Scientist: The target is a DUF2461 domain-containing protein from a Rhodothermales bacterium, and the site is mostly helical, bordered by a strand and loops.

The target sequence is: MRINPETIAFITDLAANNDRDWFAAHRSRYDEALENVKAFGESLVSRMNRADDIERHRHYRIYRDVRFSKDKTPYNPRFGISLMRRKPHLRGSYFVDIEPAQTRVVVGFWGPNSADLALIRDHIDHEGDRFREVVENPELKLVYDRLSGDALKTAPRGYRQDHPHIDLLRHKQFLFRTSFTPAETLAPAFLEDLVFALSAIRPFFDHMSDVLAHDENGVRLY

The starting binder, a nanobody, is: QVQLVESGGGVVQAGGSLRLSCAASGSTERFYGMAWYRQAPGNVRRLVAAIRRGQSHANYEDSVRGRFTISRDNAENTVSLQMNSLKPEDTAIYYCNVDIFNPETLRPEHSWGQGTQVTVSS

Predicted structure:
Amino acid sequence: MRINPETIAFITDLAANNDRDWFAAHRSRYDEALENVKAFGESLVSRMNRADDIERHRHYRIYRDVRFSKDKTPYNPRFGISLMRRKPHLRGSYFVDIEPAQTRVVVGFWGPNSADLALIRDHIDHEGDRFREVVENPELKLVYDRLSGDALKTAPRGYRQDHPHIDLLRHKQFLFRTSFTPAETLAPAFLEDLVFALSAIRPFFDHMSDVLAHDENGVRLY
Amino acid sequence: QVQLVESGGGVVQAGGSLRLSCAASGSTERFYGMAWYRQAPGNVRRLVAAIRRGQSHANYEDSVRGRFTISRDNAENTVSLQMNSLKPEDTAIYYCNVDIFNPETLRPEHSWGQGTQVTVSS
């Protein structure tokens, strides 16, 4: 299963001609590109589920919600796919965004709720060297840039600014990012390379799933 | 089975250069990543540089960034490490590594070379 050159060409042209008349005139190209991306997404989920448990996946809409945006272009010139693991035992999500100039991959935790964030911070406070070992794992470094995501500028409440792991404690999101070139996206090996890249996060996802399955006293919640 | 053969190690003065090379043979079609690790005496083996299939992404340990360059030749199944501006703290055994993707477990299987000594004298 491959991403077709016509799929990339369509979103490239849409980015340069982002208006309703152009889109209407090229609707058959969109329909074919979407069919290609949906078939690829099914193959991706099937491959991932050899050793993961993806409960559902979602194809993001081509239409933009512009109600609260200065940018009023009507379409997203990209195809986004999210994969969600089966809660509550499996935590973490995958996002794949096929764009004209790259395919972006983002994996991790976009917005843990306040209870989950407190558990993560308690773990970092008491076992921060172990957490750092997981997020700096060489398997992750082969694929991803260093840990990223929104973070506070100062220490969270209840933590000292000079805490040895203050850099980790400030995080509100725990994300890892990488990208593929258009040539890589179009290559026959792309599906296998993408499955490898998504699977490289598993040590972190398994660690976080375990953290979020226990209370601060070590009692398993699920 | 995958076999990895490193070459290019040796003794060099601080500020000098060396180029390491690693040739891989065997079932090579599933090589996702190729890498160099190093191990100084009394320390754990640590990643120095890694490069994935497609060659668009290379990652480096902070202490070597800007001095070392990893490159790979997928047709020849070789990975090289150009080491410039060498410092005594770069003294270590350098190991070639490949990540072989297991399509059933979705986990990497590592294969290692025997290592090549790099010694940087002051």

How should I read the results?

Colleague: Every structure and binding effect here is computed, not measured. Numbering runs sequentially along each chain, without an antibody scheme.

Scientist: Take His57→Tyr in CDR2 with Leu106→Ser in CDR3. The histidine rests against target Val143, the leucine against target Met48, Ala51 and Val195. Would this variant bind more weakly than the start, or more strongly?

Colleague: Much more weakly, the prediction says. Tyr57 keeps its valine contact and hydrogen-bonds to the backbone of target Tyr144, but Ser106 only grazes the target. Losing the leucine's hydrophobic packing probably hurts, though the substitutions aren't separated.

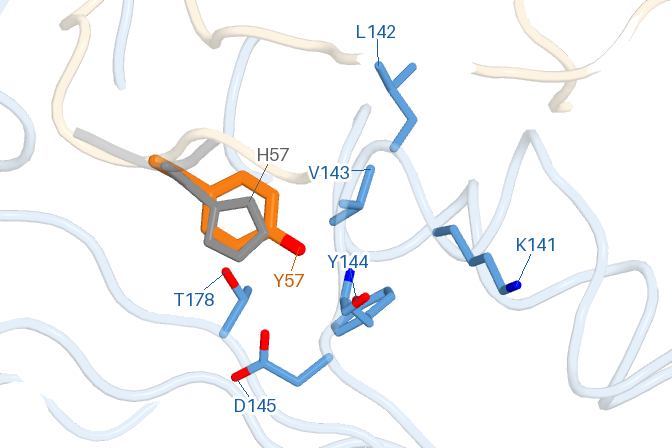
His57→Tyr, with the old side chain gray, the new one orange, and target residues including Val143 and Tyr144 blue. Each close-up shows one of several predicted models, with close polar atoms joined by dashes; the text goes by what most predictions agree on, which may be fewer bonds.

Scientist: In CDR3, imagine only Phe101→Leu and Arg107→Tyr. Phe101 lies against target Glu192, Val195 and Phe196. Arg107 makes a salt bridge to target Glu139, a hydrogen bond to the backbone of Ser199 and a contact with Pro203. How would affinity compare?

Colleague: Predicted affinity is far lower, and no reliable binding pose emerges. Leucine may underfill the ring's space, and tyrosine cannot form the salt bridge. Either could matter.

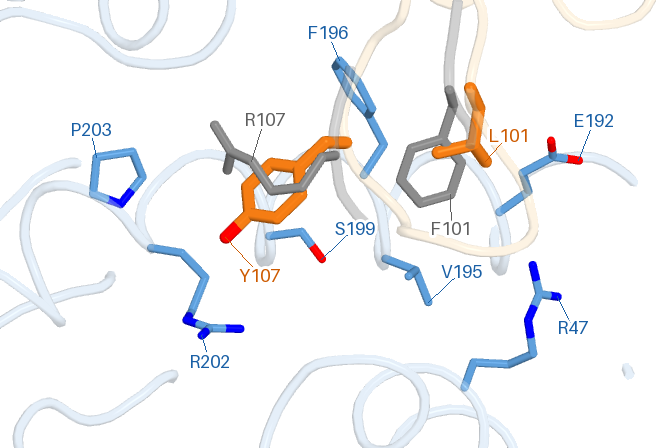
Phe101→Leu and Arg107→Tyr, with target Val195, Phe196, Ser199 and Pro203.

Scientist: CDR1's Tyr32 touches target Leu142, Asp193 and Phe196, while CDR2's Ser56 hydrogen-bonds to target Glu184. Is Tyr32→Thr with Ser56→Gly predicted to strengthen or weaken binding?

Colleague: To weaken it greatly. Of the tyrosine's partners, Thr32 retains only Phe196, and Gly56 loses the hydrogen bond. Threonine seems too short to span the patch, although its effect isn't isolated.

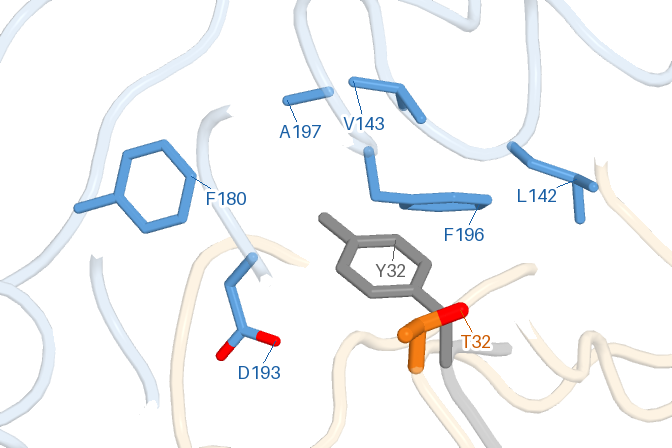
Tyr32→Thr, with target Leu142, Asp193 and Phe196.

Scientist: CDR3's Pro108 sits against target Glu139 and Phe196. With Pro108→Tyr, would you call the result a stronger or weaker binder?

Colleague: Far weaker, as computed, with no dependable pose to inspect. Perhaps proline's rigid ring shapes the loop, or tyrosine is too bulky.

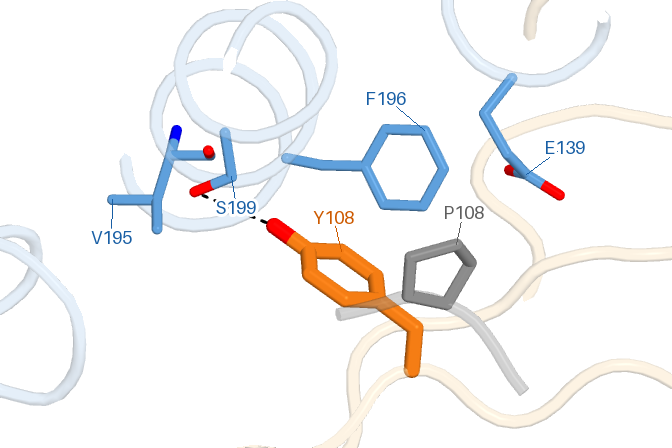
Pro108→Tyr, with target Glu139 and Phe196.

Scientist: Leu106→Tyr with Arg107→Lys replaces the leucine on target Met48, Ala51 and Val195 and the arginine paired with target Glu139. Would that bind more weakly or strongly than the best design so far, still the start?

Colleague: Much weaker binding is expected. Tyr106 hydrogen-bonds to the backbone of target Met48 and touches Ala51 and Ser199, but leaves Val195. Lys107 holds no lasting contact, suggesting that positive charge alone cannot replace arginine's reach and hydrogen bonding.

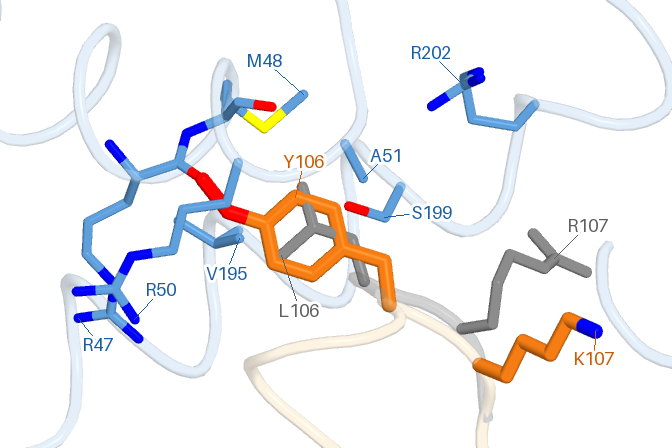
Leu106→Tyr and Arg107→Lys, with target Met48, Ala51, Val195 and Ser199.

Scientist: Imagine Phe101→Asn alone, replacing the ring on target Glu192, Val195 and Phe196. How would affinity compare?

Colleague: Modelled affinity drops sharply, and the binder's placement is uncertain. Like the earlier leucine, asparagine is smaller and nonaromatic, so this patch may need a broad hydrophobic ring.

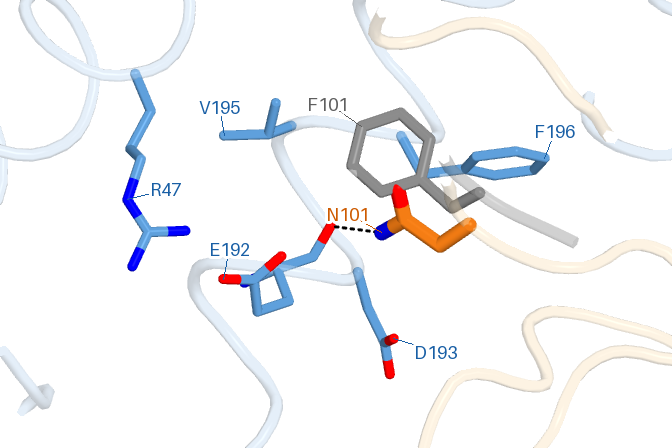
Phe101→Asn, with target Glu192, Val195 and Phe196.

Scientist: CDR1's Gly33 just brushes target Leu142, as CDR3's Thr105 does target Ala51. Is Gly33→Phe with Thr105→Met predicted to strengthen or weaken binding?

Colleague: To weaken it severely, leaving no trustworthy pose. One or both positions may lack room for a larger side chain.

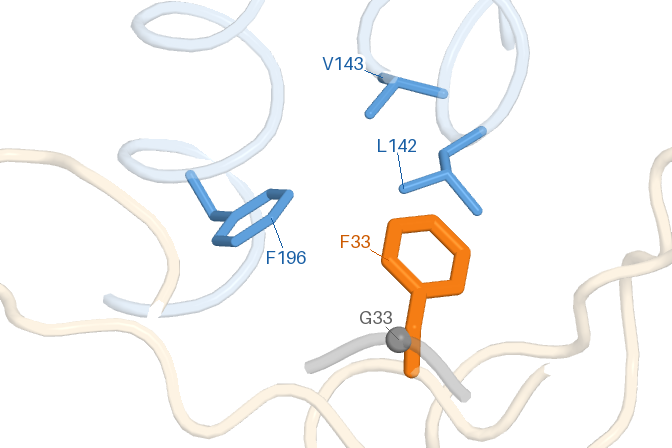
Gly33→Phe, with target Leu142, Val143 and Phe196.

Scientist: And Thr105→Ile alone, at that glancing contact with target Ala51: a stronger or weaker binder?

Colleague: Far weaker in the prediction, again without a convincing pose. So slight a contact doesn't explain it. Isoleucine and methionine both lack threonine's hydroxyl, which might support the loop.

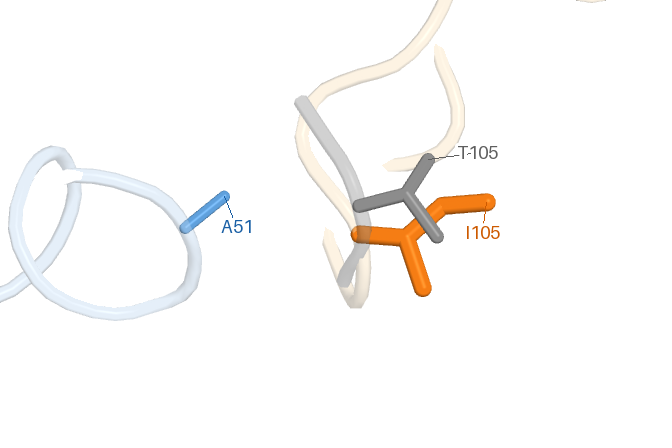
Thr105→Ile, with target Ala51.

Scientist: CDR2's Gly54 skims target Glu184, and Arg107 pairs with target Glu139. Would Gly54→Arg with Arg107→Lys bind more weakly or more strongly?

Colleague: Much more weakly, as modelled. Arg54 merely grazes target Glu184 and Ala187, and Lys107 again finds no stable partner. Binder Asp99 now sits near target Glu139, so like-charge repulsion may compound the lost salt bridge.

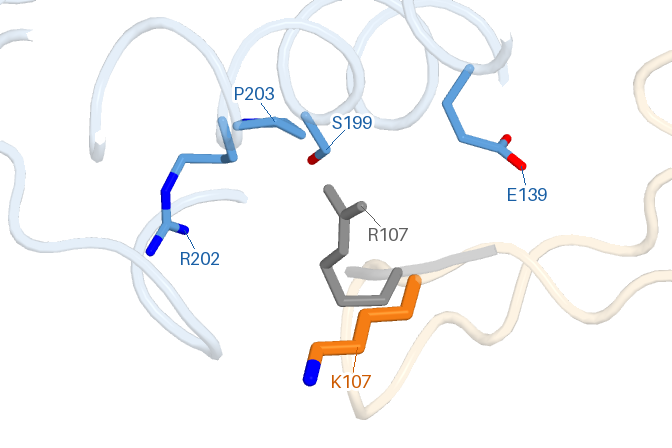
Arg107→Lys, with target Glu139, Ser199 and Pro203.

Scientist: Picture Tyr32→Ile with Arg52→Thr. Tyr32 covers target Leu142, Asp193 and Phe196. CDR2's Arg52 engages the target's strand, hydrogen-bonding to Thr178 and the Ser179 backbone and leaning on Phe180. How would affinity compare?

Colleague: Computed affinity is far lower, with the pose unresolved. Both replacements are short and branched, and plausibly cannot reach the old partners.

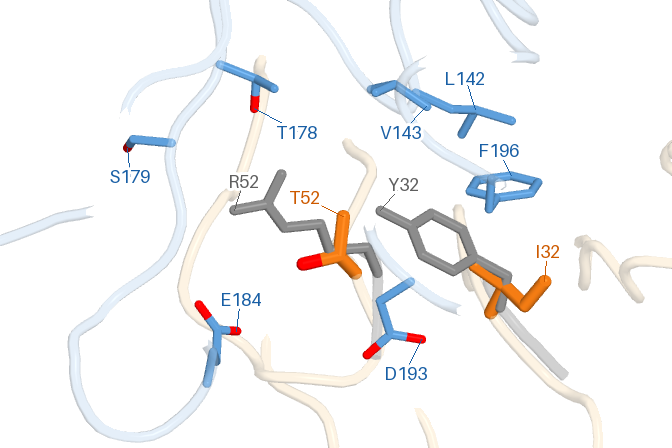
Tyr32→Ile and Arg52→Thr, with target Leu142, Thr178, Ser179 and Phe196.

Scientist: His57→Phe changes just the ring on target Val143. Is it predicted to strengthen or weaken binding?

Colleague: To strengthen it, so this becomes the best design so far. Phe57 spreads across target Leu142, Val143, Tyr144 and Asp145, though binder Pro108 loses target Phe196. A larger nonpolar ring probably suits this partly hydrophobic stretch. The earlier tyrosine came with Leu106→Ser, so it isn't a clean comparison.

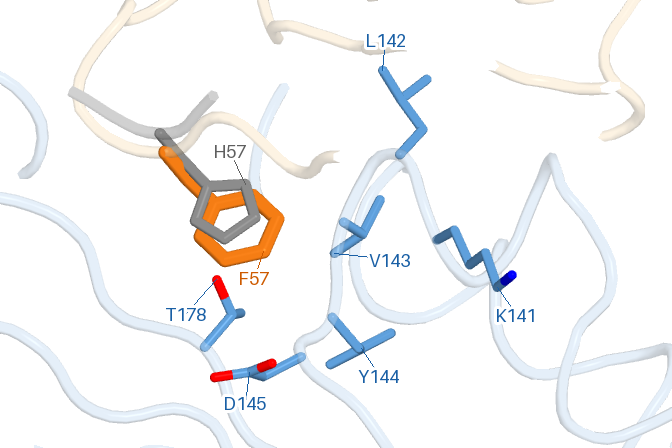
His57→Phe, with target Leu142, Val143, Tyr144 and Asp145.

Scientist: With Phe57 carried forward, Pro108 touches only target Glu139. Would you call a Pro108→Tyr variant stronger or weaker here?

Colleague: Far weaker, by prediction. Tyr108 trades target Glu139 for Phe196. Elsewhere, binder Leu47 loses target Pro138, Phe57 loses target Leu142, and binder Asp62 loses its salt bridge to target Arg146. A bulkier side chain or altered loop may shift the whole nanobody.

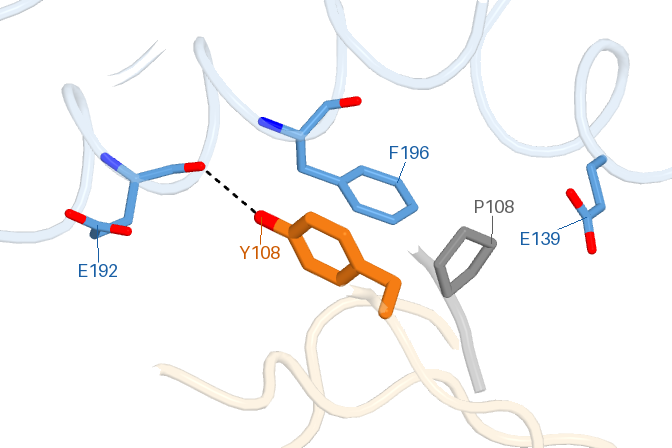
Pro108→Tyr, with target Glu139, Glu192 and Phe196.

Scientist: Arg52→Met replaces the arginine on target Thr178, Ser179 and Phe180. Would it bind more weakly or strongly than the best design so far?

Colleague: It is expected to bind much more weakly, and no clear pose emerges. Methionine is long but, like threonine, lacks arginine's charged, hydrogen-bonding tip, which is probably what counts.

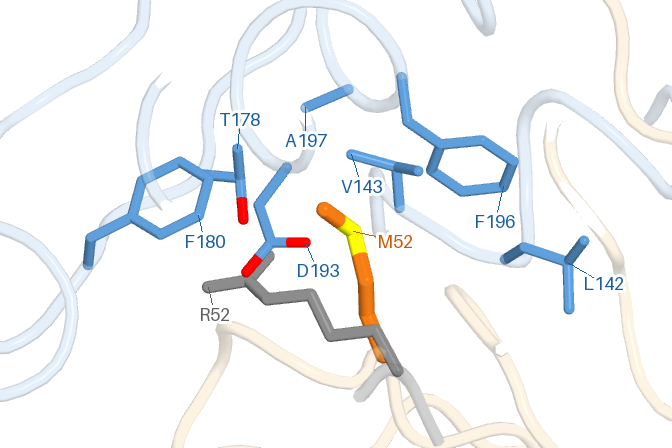
Arg52→Met, with target Val143, Thr178 and Phe180.

Scientist: Imagine adding Ser56→Gly and Pro103→Leu to the Phe57 design. Ser56 hydrogen-bonds to target Glu184, and the backbone of CDR3's Pro103 to target Arg50. How would affinity compare?

Colleague: Predicted affinity is far higher, and both substitutions are kept. Leu103 preserves the backbone bond and adds packing against target Glu192. Gly56 has no lasting contact, but target Glu184 gains a salt bridge to binder Arg52 and a hydrogen bond to binder Gln55's backbone.

In exchange, Tyr32 loses target Asp193, Arg52 loses its bond to target Thr178, and binder Asp99 leaves target Leu142 and nears Glu139. Glycine may let CDR2 resettle while leucine adds contact area, but neither earns the credit alone. Since Ser56→Gly also accompanied Tyr32→Thr, that earlier loss may owe more to the threonine.

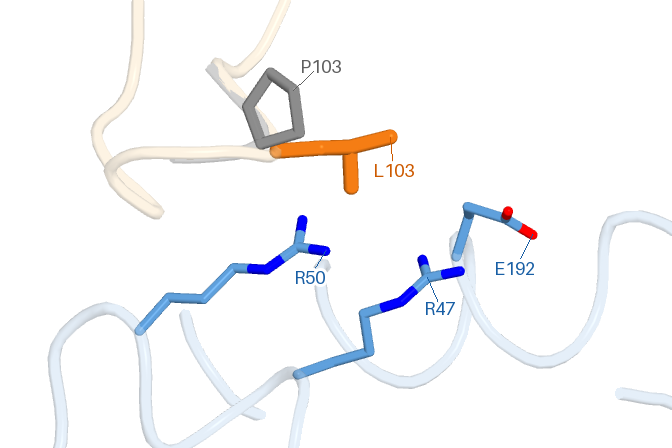
Pro103→Leu, with target Arg47, Arg50 and Glu192.

Scientist: Which design is best overall?

Colleague: The one carrying Ser56→Gly, His57→Phe and Pro103→Leu. It has a confidently modelled interface and is predicted to bind far better than the start.

Its sequence is: QVQLVESGGGVVQAGGSLRLSCAASGSTERFYGMAWYRQAPGNVRRLVAAIRRGQGFANYEDSVRGRFTISRDNAENTVSLQMNSLKPEDTAIYYCNVDIFNLETLRPEHSWGQGTQVTVSS

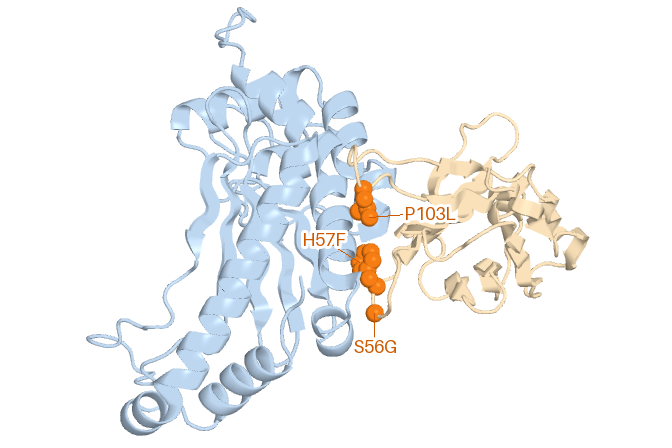
The final complex, with the target pale blue, the binder pale orange and side chains that differ from the start as orange spheres.

Scientist: So what does this target want from a binder?

Colleague: The predictions favor aromatic rings at binder positions 32 and 101 around target Phe196, and phenylalanine at 57 along target Leu142 to Asp145. They favor arginine at binder position 52, reaching the target's strand and Glu184, and proline at binder position 108.

Paired substitutions, which are also the only evidence for Tyr32, more tentatively support the binder's Gly56, Leu103 against target Glu192, and Leu106 on target Met48, Ala51 and Val195. Binder Arg107 seems worth keeping, though it is never changed alone and isn't among the final interface contacts.

The predictions argue against shrinking the binder's aromatic anchors, removing Arg52's charged tip, putting tyrosine at 108, or adding hydrophobic bulk at 105 and possibly 33. A light contact need not mean there is space to fill.